Designing a nanobody against the FluMu Ner protein

An asparagine on one helix is the most distinctive residue of this site, because the starting nanobody reaches it with both CDR1 and CDR3. It belongs to our target, the DNA-binding protein Ner of the Mu-like prophage FluMu. Every structure and binding effect described here is computed, not measured.

Target sequence: MSVLEKPKKTAEQDWHRADILAELKKNGWSLRSLAKEGQVSYNTLKTVLDKSYPKMERLVANAIGVPPEVIWAGRFAERNKRPTLQHKY

Starting nanobody: DVQLVESGGGLVQAGGSLRLSCAASGFTISSYNMYWGRQAPGKGREWVSGISAKRGQTYYADSVKGRFTISRDNAKNTLYLQMNNLKPEDTALYYCARRELFDIDNLYWGQGTQVTVSS

Folding the sequences together gives this model.
């Protein structure tokens, strides 16, 4: 019987949407309850699972308790290909 | 006033241990996501570890997993970072930080405590 060894996490791989939802649940959130408390529509918040949306990424990441680049390393890598005008500390 | 005061840094040999403390005042530490970050010379700030407000879930950067442990003592309103098996690349100024769930523009953090790991 072969044992599938999971690939090592790469530095530029986003979490799977199922893992994002599970981690929210561990922290007491559904997308609906988080949208309500964050004063955004459920449909607006849900889009973050499918496409880049920095403000919604920060909301989800804050609800979990990690920086958003931990969850969406791939999205952040794509953003870093674009010039930035400023970096403030 | 919100204040975060880090302590417990110092000079330690590789393989050694340190325990950092972050004393919080002006707020209840268990009501907020709390982070440890660090900044090595010539580098940007790196997130190290976090503990969530609601359920106290703990999270670690890959570079410190298995070596560092975040915890909090709610009675003392204090956040801790136990650092074991320290390596020279752990040398940095270490900060604790508070983040509110919906205040995405503000990060309260202290002055930091220096950790220097000699080989």
């Amino acid at each position: 019987m072969s044992v599938l060894e999971k690939p090592k996490k790469t530095a530029e791989q986003d979490w799977h949407r199922a893992d994002i939802l599970a981690e929210l649940k561990k922290n007491g959130w559904s997308l609906r309850s988080l949208a309500k408390e964050g004063q955004v529509s459920y449909n607006t918040l849900k889009t973050v699972l499918d496409k880049s949306y920095p403000k919604m990424e920060r909301l989800v990441a804050n609800a979990i308790g990690v920086p958003p680049e931990v969850i969406w390393a791939g999205r952040f890598a794509e953003r870093n290909k674009r010039p930035t005008l400023q970096h403030k500390y | 006033d919100v204040q975060l005061v880090e302590s417990g840094g110092g000079l330690v040999q590789a393989g050694g241990s340190l325990r950092l403390s972050c004393a919080a005042s002006g707020f209840t530490i268990s009501s907020y996501n709390m982070y440890w970050g660090r900044q090595a010379p010539g580098k940007g700030r790196e997130w190290v570890s976090g503990i969530s407000a609601k359920r106290g879930q703990t999270y670690y950067a890959d570079s410190v997993k298995g070596r560092f442990t975040i915890s909090r003592d709610n009675a003392k309103n204090t956040l801790y970072l136990q650092m074991n098996n320290l390596k020279p690349e752990d040398t940095a100024l270490y900060y604790c930080a508070r983040r509110e769930l919906f205040d995405i523009d503000n990060l309260y953090w202290g002055q930091g405590t220096q950790v220097t790991v000699s080989s």

Numbering is sequential along each chain, not by an antibody scheme. That asparagine is target Asn62, met by binder Asn33, Arg99 and Leu101. On one side, CDR2 faces target Glu23, Lys26 and Asn27; on the other, CDR3 lies against target Lys55, Arg58 and Leu59. Each candidate puts substitutions into the best binder so far, called the parent.

For S30I/Q57R, the model expects binding to rise, and this becomes the parent. Position 30 in CDR1 has no steady contact either way. In CDR2, Gln57 only grazes target Lys26 and Asn27, whereas Arg57 rests against both and forms a salt bridge with target Glu23, despite the nearby positive charge of Lys26. That is a plausible source of the gain, though neither substitution is tested alone.

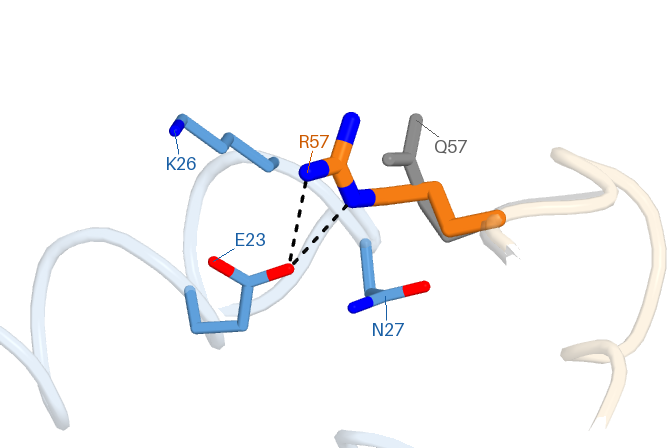
Q57R, with the old side chain in gray, the new one in orange, and target Glu23, Lys26 and Asn27 in blue. In every panel, a dashed line is a polar contact in that particular model; the text counts only contacts that most of the models share.

L101R seems inconsequential for predicted binding, so the parent stays. This CDR3 residue keeps its backbone hydrogen bond to target Asn62 but stops packing against target Trp29, Asn62 and Ala63. Binder Asp105 also loses its salt bridge to target Arg58. The contacts don't explain why these losses cost so little.

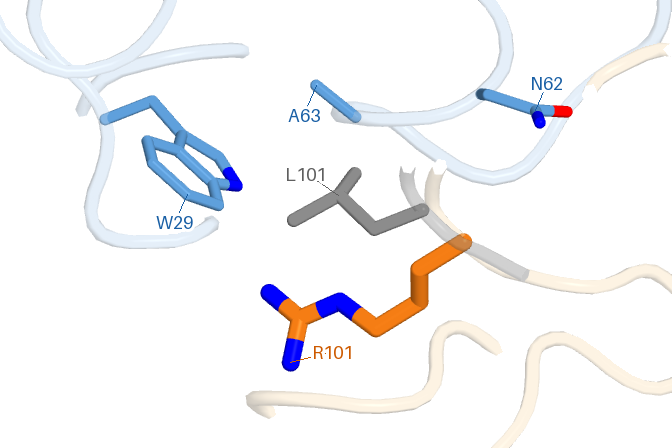
L101R beside target Trp29, Asn62 and Ala63.

Next is Y59M/I104L. Predicted verdict: a large loss. Tyr59 in CDR2 hydrogen-bonds to target Glu23 and Asn27 and lies against Glu23, Ile64 and Val66. Methionine, lacking both ring and hydroxyl, keeps only Val66. Leu104 in CDR3 retains isoleucine's packing partners and adds a backbone hydrogen bond to target Arg58. The pose shifts, and the missing tyrosine is the likelier cause, though it isn't isolated.

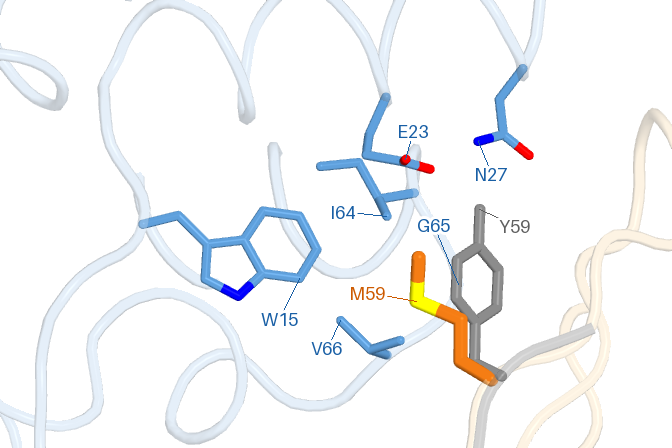
Y59M among target Glu23, Asn27, Ile64 and Val66.

With S52I/L101D, the model expects binding to fall sharply. In the parent, Ser52 of CDR2 hydrogen-bonds to target Asn27, which an isoleucine side chain cannot do, and aspartate brings a charge to where Leu101 meets target Trp29. No reliable pose emerges, so either could be responsible.

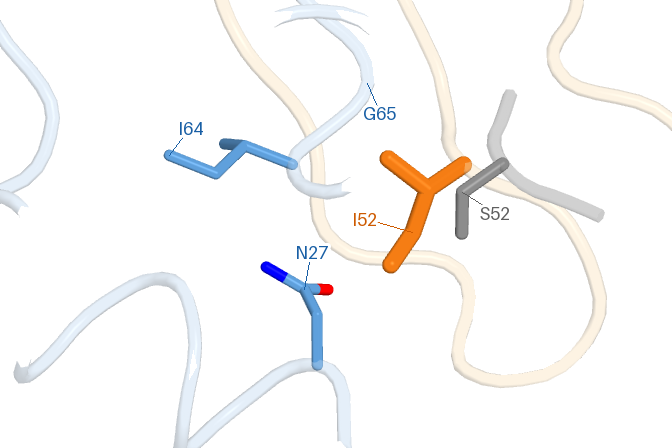
S52I near target Asn27, Ile64 and Gly65.

Y59I/F102H looks strongly unfavorable to predicted binding. It removes the hydrogen-bonding tyrosine and puts a smaller, more polar ring at 102 in CDR3, where phenylalanine touches target Trp29, Leu34, Glu37, Gly38 and Leu59. The model cannot place this candidate confidently, so its new contacts are unknown.

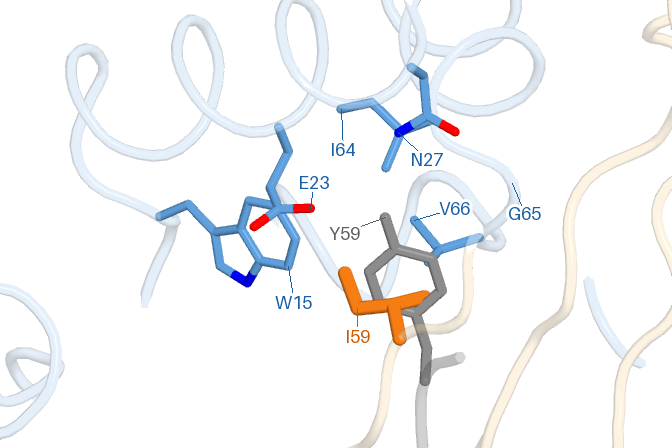
Y59I with target Glu23, Asn27, Ile64 and Val66.

For R99S, the computed verdict is neutral, and the parent stays. Arg99 in CDR3 leans on target Asn62, which serine hardly reaches. Binder Asn33 gains a hydrogen bond to Asn62 while binder Phe102 loses some packing. The long arginine appears dispensable.

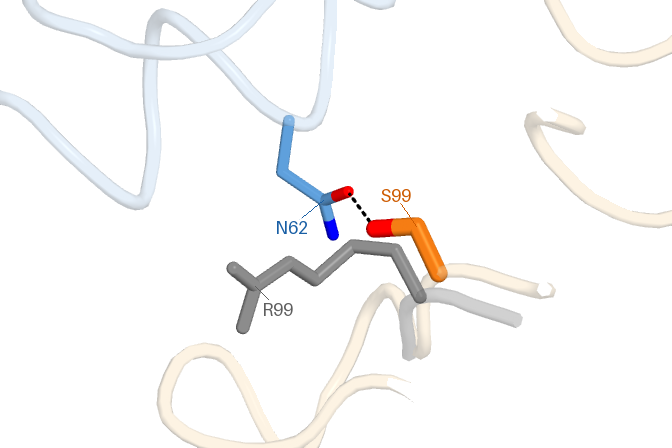
R99S next to target Asn62.

For R57N, binding is expected to hold, and Arg57 stays. Asparagine gives up the salt bridge to target Glu23 but hydrogen-bonds to target Asn27 and the backbone of Lys26. One set of polar contacts apparently pays for the other.

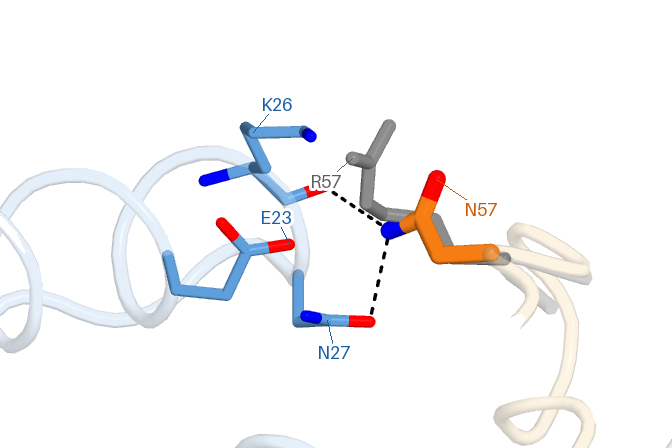
R57N facing target Glu23, Lys26 and Asn27.

Placed in the parent, N33S/E100D seems to make little difference to predicted binding and isn't kept. Ser33 in CDR1 still hydrogen-bonds to the backbone of target Asn62. Position 100 in CDR3 bonds to Asn62 through its own backbone, which may be why a shorter side chain is tolerated.

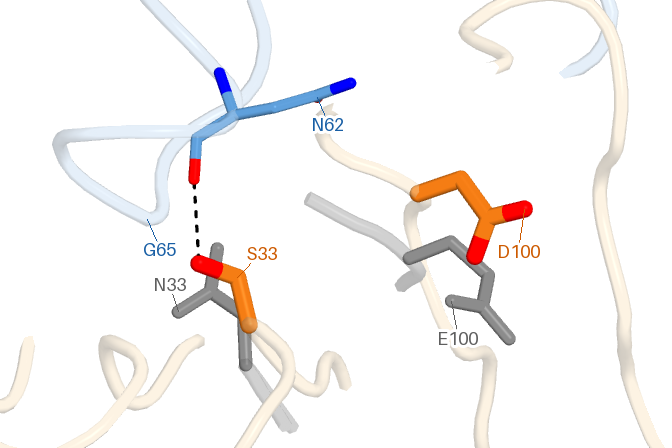
N33S/E100D around target Asn62 and Gly65.

Then comes S52Y/Y59W. Predicted verdict: a large loss. Both parent residues hydrogen-bond to target Asn27, and both replacements are bulkier. Crowding is a reasonable guess, but there is no trustworthy pose to check it against.

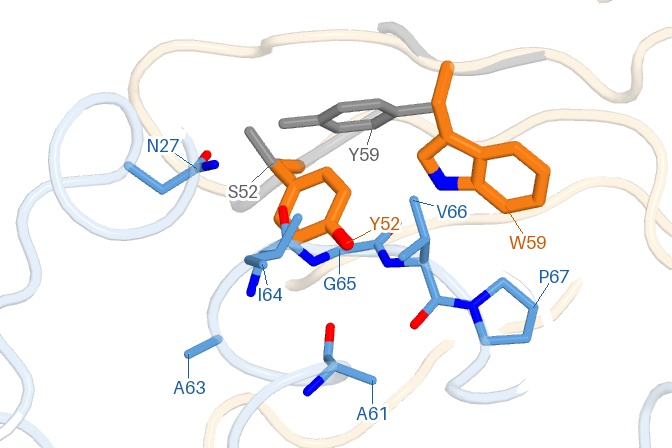
S52Y/Y59W laid onto the parent's pose, with target Asn27, Ile64, Gly65 and Val66.

For I104L/D105E, the model expects binding to rise greatly, making this the new parent. Leu104 packs against target Lys55, Arg58 and Leu59 as isoleucine does, and adds a backbone hydrogen bond to Arg58. Glu105 keeps aspartate's salt bridge to the same arginine. Moving the branch point and lengthening the acid may seat CDR3 better on this helix, but the contact changes are modest for such a gain, and neither substitution can claim it alone.

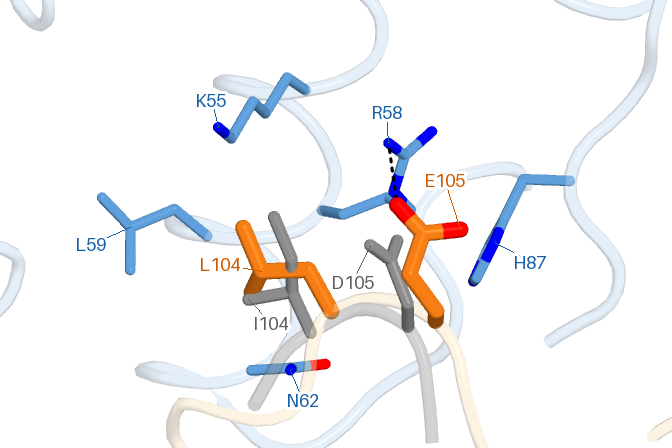
I104L/D105E against target Lys55, Arg58 and Leu59.

L104P/E105D appears unfavorable to modelled binding. Asp105 still pairs with target Arg58, but Pro104 touches target Arg58 and Asn62, letting go of Lys55 and Leu59. The backbone hydrogen bond to Arg58 also disappears, which fits proline having no amide hydrogen to donate. The shorter acid may contribute too.

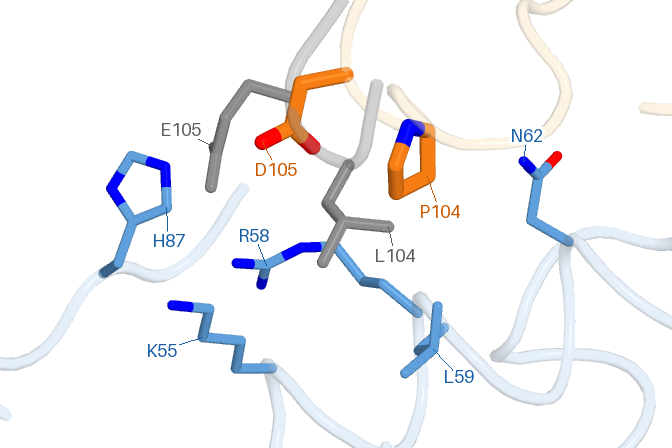
L104P/E105D with target Lys55, Arg58, Leu59 and Asn62.

On G50Y/S52R, the computed verdict is a large loss. Gly50 in CDR2 just brushes target Gly65, and Ser52 bonds to target Asn27. Two large side chains probably don't fit here, although the model finds no dependable pose to confirm that.

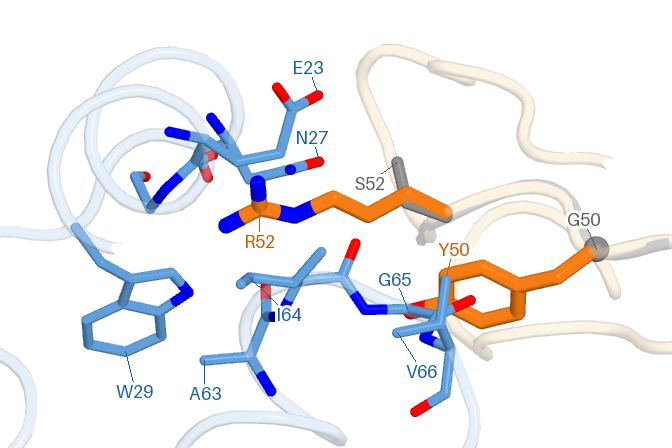
G50Y/S52R laid onto the parent's pose, near target Glu23, Asn27, Ile64 and Gly65.

For L101I, the model expects binding to rise, and the candidate becomes the parent. Ile101 keeps the packing and backbone hydrogen bond with target Asn62 but leaves target Trp29 and Ala63. Meanwhile binder Phe102 regains target Trp29 and Leu34, contacts that lapse with I104L/D105E. The benefit may be indirect, with the beta-branched residue positioning its aromatic neighbor.

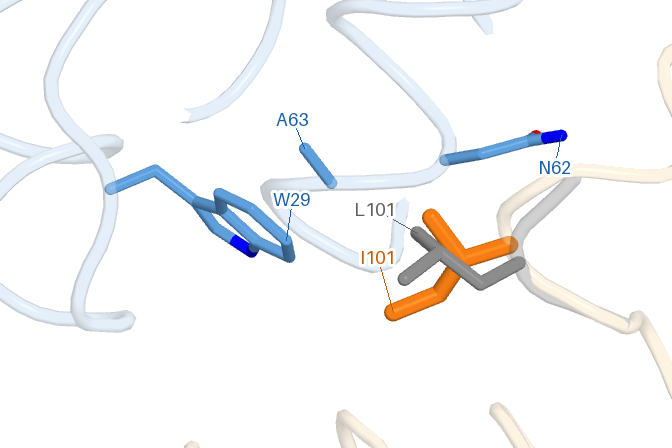
L101I beside target Trp29, Asn62 and Ala63.

K54F/E105R seems to weaken predicted binding. Position 54 in CDR2 makes no lasting target contact as either residue. At 105, the salt bridge to target Arg58 vanishes and arginine finds no partner, so the charge reversal is the more likely culprit.

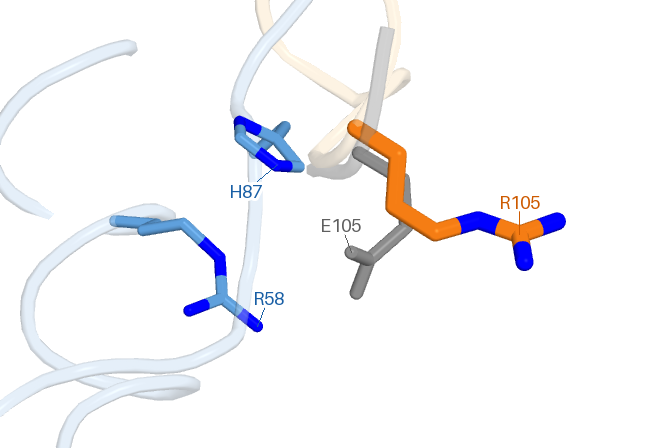
E105R near target Arg58 and His87.

Now take R57K. Predicted verdict: a large loss. Lysine touches target Glu23 without forming arginine's salt bridge, and no longer lies against target Lys26 and Asn27. Since neutral asparagine is tolerated here, well-placed polar contacts seem to matter more than positive charge.

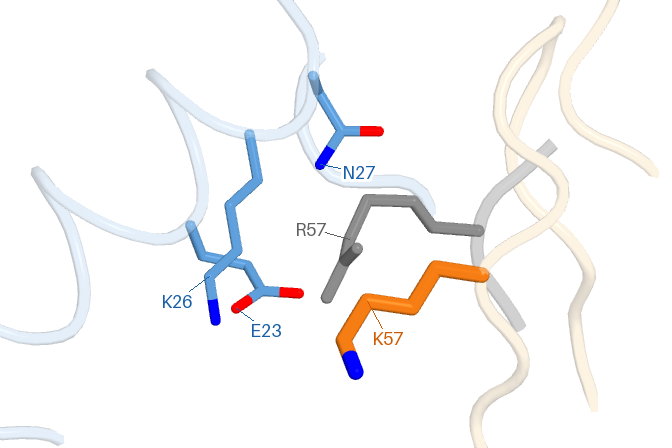
R57K facing target Glu23, Lys26 and Asn27.

With Y59R, binding is expected to fall steeply. Arginine forms a salt bridge with target Glu23 and still touches Val66, but loses target Ile64 and the hydrogen bond to Asn27. Binder Ser52 loses its bond to Asn27 too. This single substitution suggests that a charge pair cannot replace tyrosine's combination of ring and hydroxyl.

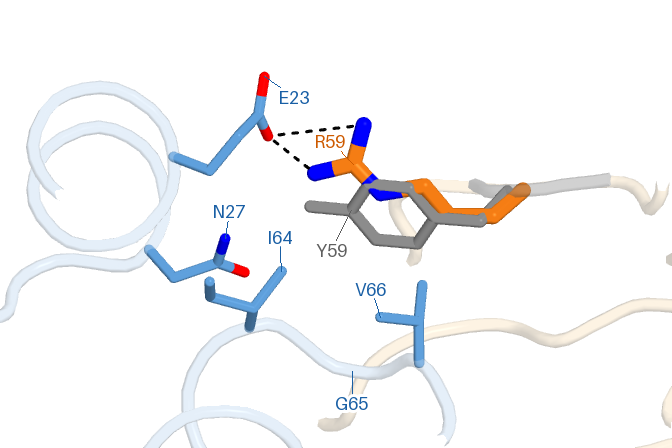
Y59R among target Glu23, Asn27, Ile64 and Val66.

I101D/E105T looks strongly unfavorable to predicted binding. Asp101 scarcely reaches target Asn62, losing isoleucine's packing and backbone bond, and Thr105 drops the salt bridge to target Arg58. Binder Leu104 also loses its backbone bond to Arg58. CDR3 seems to loosen at two points, and the blame can't be divided.

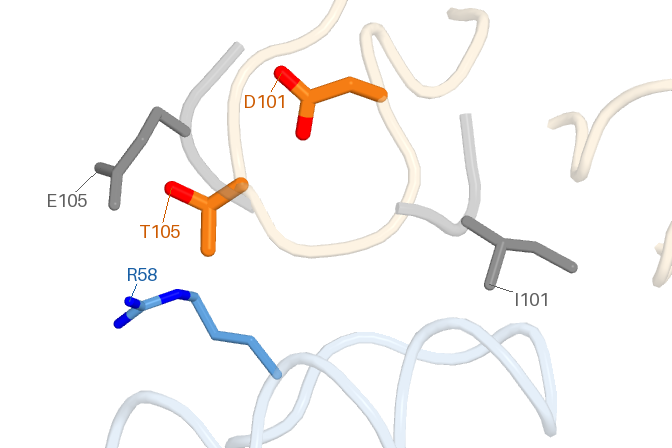
I101D/E105T near target Arg58, with the parent laid onto the candidate's pose.

The best design overall is therefore S30I/Q57R/L101I/I104L/D105E. It is predicted to bind far better than the start, with a confidently modelled interface.

Final nanobody: DVQLVESGGGLVQAGGSLRLSCAASGFTIISYNMYWGRQAPGKGREWVSGISAKRGRTYYADSVKGRFTISRDNAKNTLYLQMNNLKPEDTALYYCARREIFDLENLYWGQGTQVTVSS

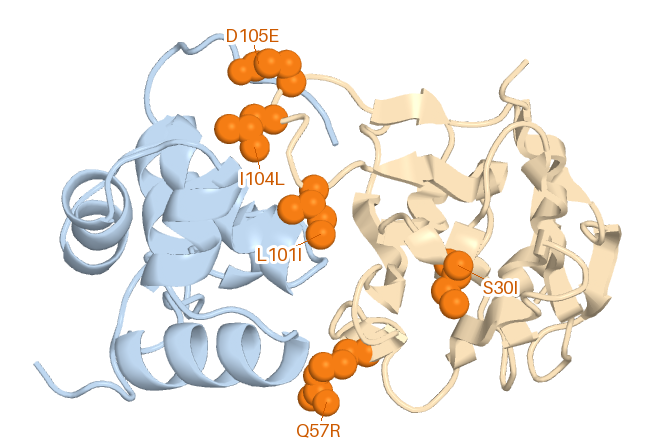
The whole final complex, with the target in pale blue, the binder in pale orange, and side chains that differ from the start as orange spheres.

In the binder's CDR2, the predictions favor tyrosine at 59, spanning polar target Glu23 and Asn27 and nonpolar Ile64 and Val66. Position 57 suits a side chain that makes specific polar contacts, either arginine or asparagine. Small Gly50 and Ser52 look worth keeping, though the evidence comes from paired substitutions. Nearby, binder Tyr35 and Trp47 cover the target loop around Val66 but are never varied.

In CDR3, the predictions favor isoleucine at 101 against target Asn62, with Phe102 reaching target Trp29 and Leu34, and leucine at 104 together with glutamate at 105 around target Arg58. Binder positions 33, 99 and 100 tolerate the smaller residues tried. The predictions argue against replacing Tyr59 or putting lysine at 57 and, less certainly because they come in pairs, against bulk at 50 or 52, aspartate at 101, proline at 104 and losing the acid at 105.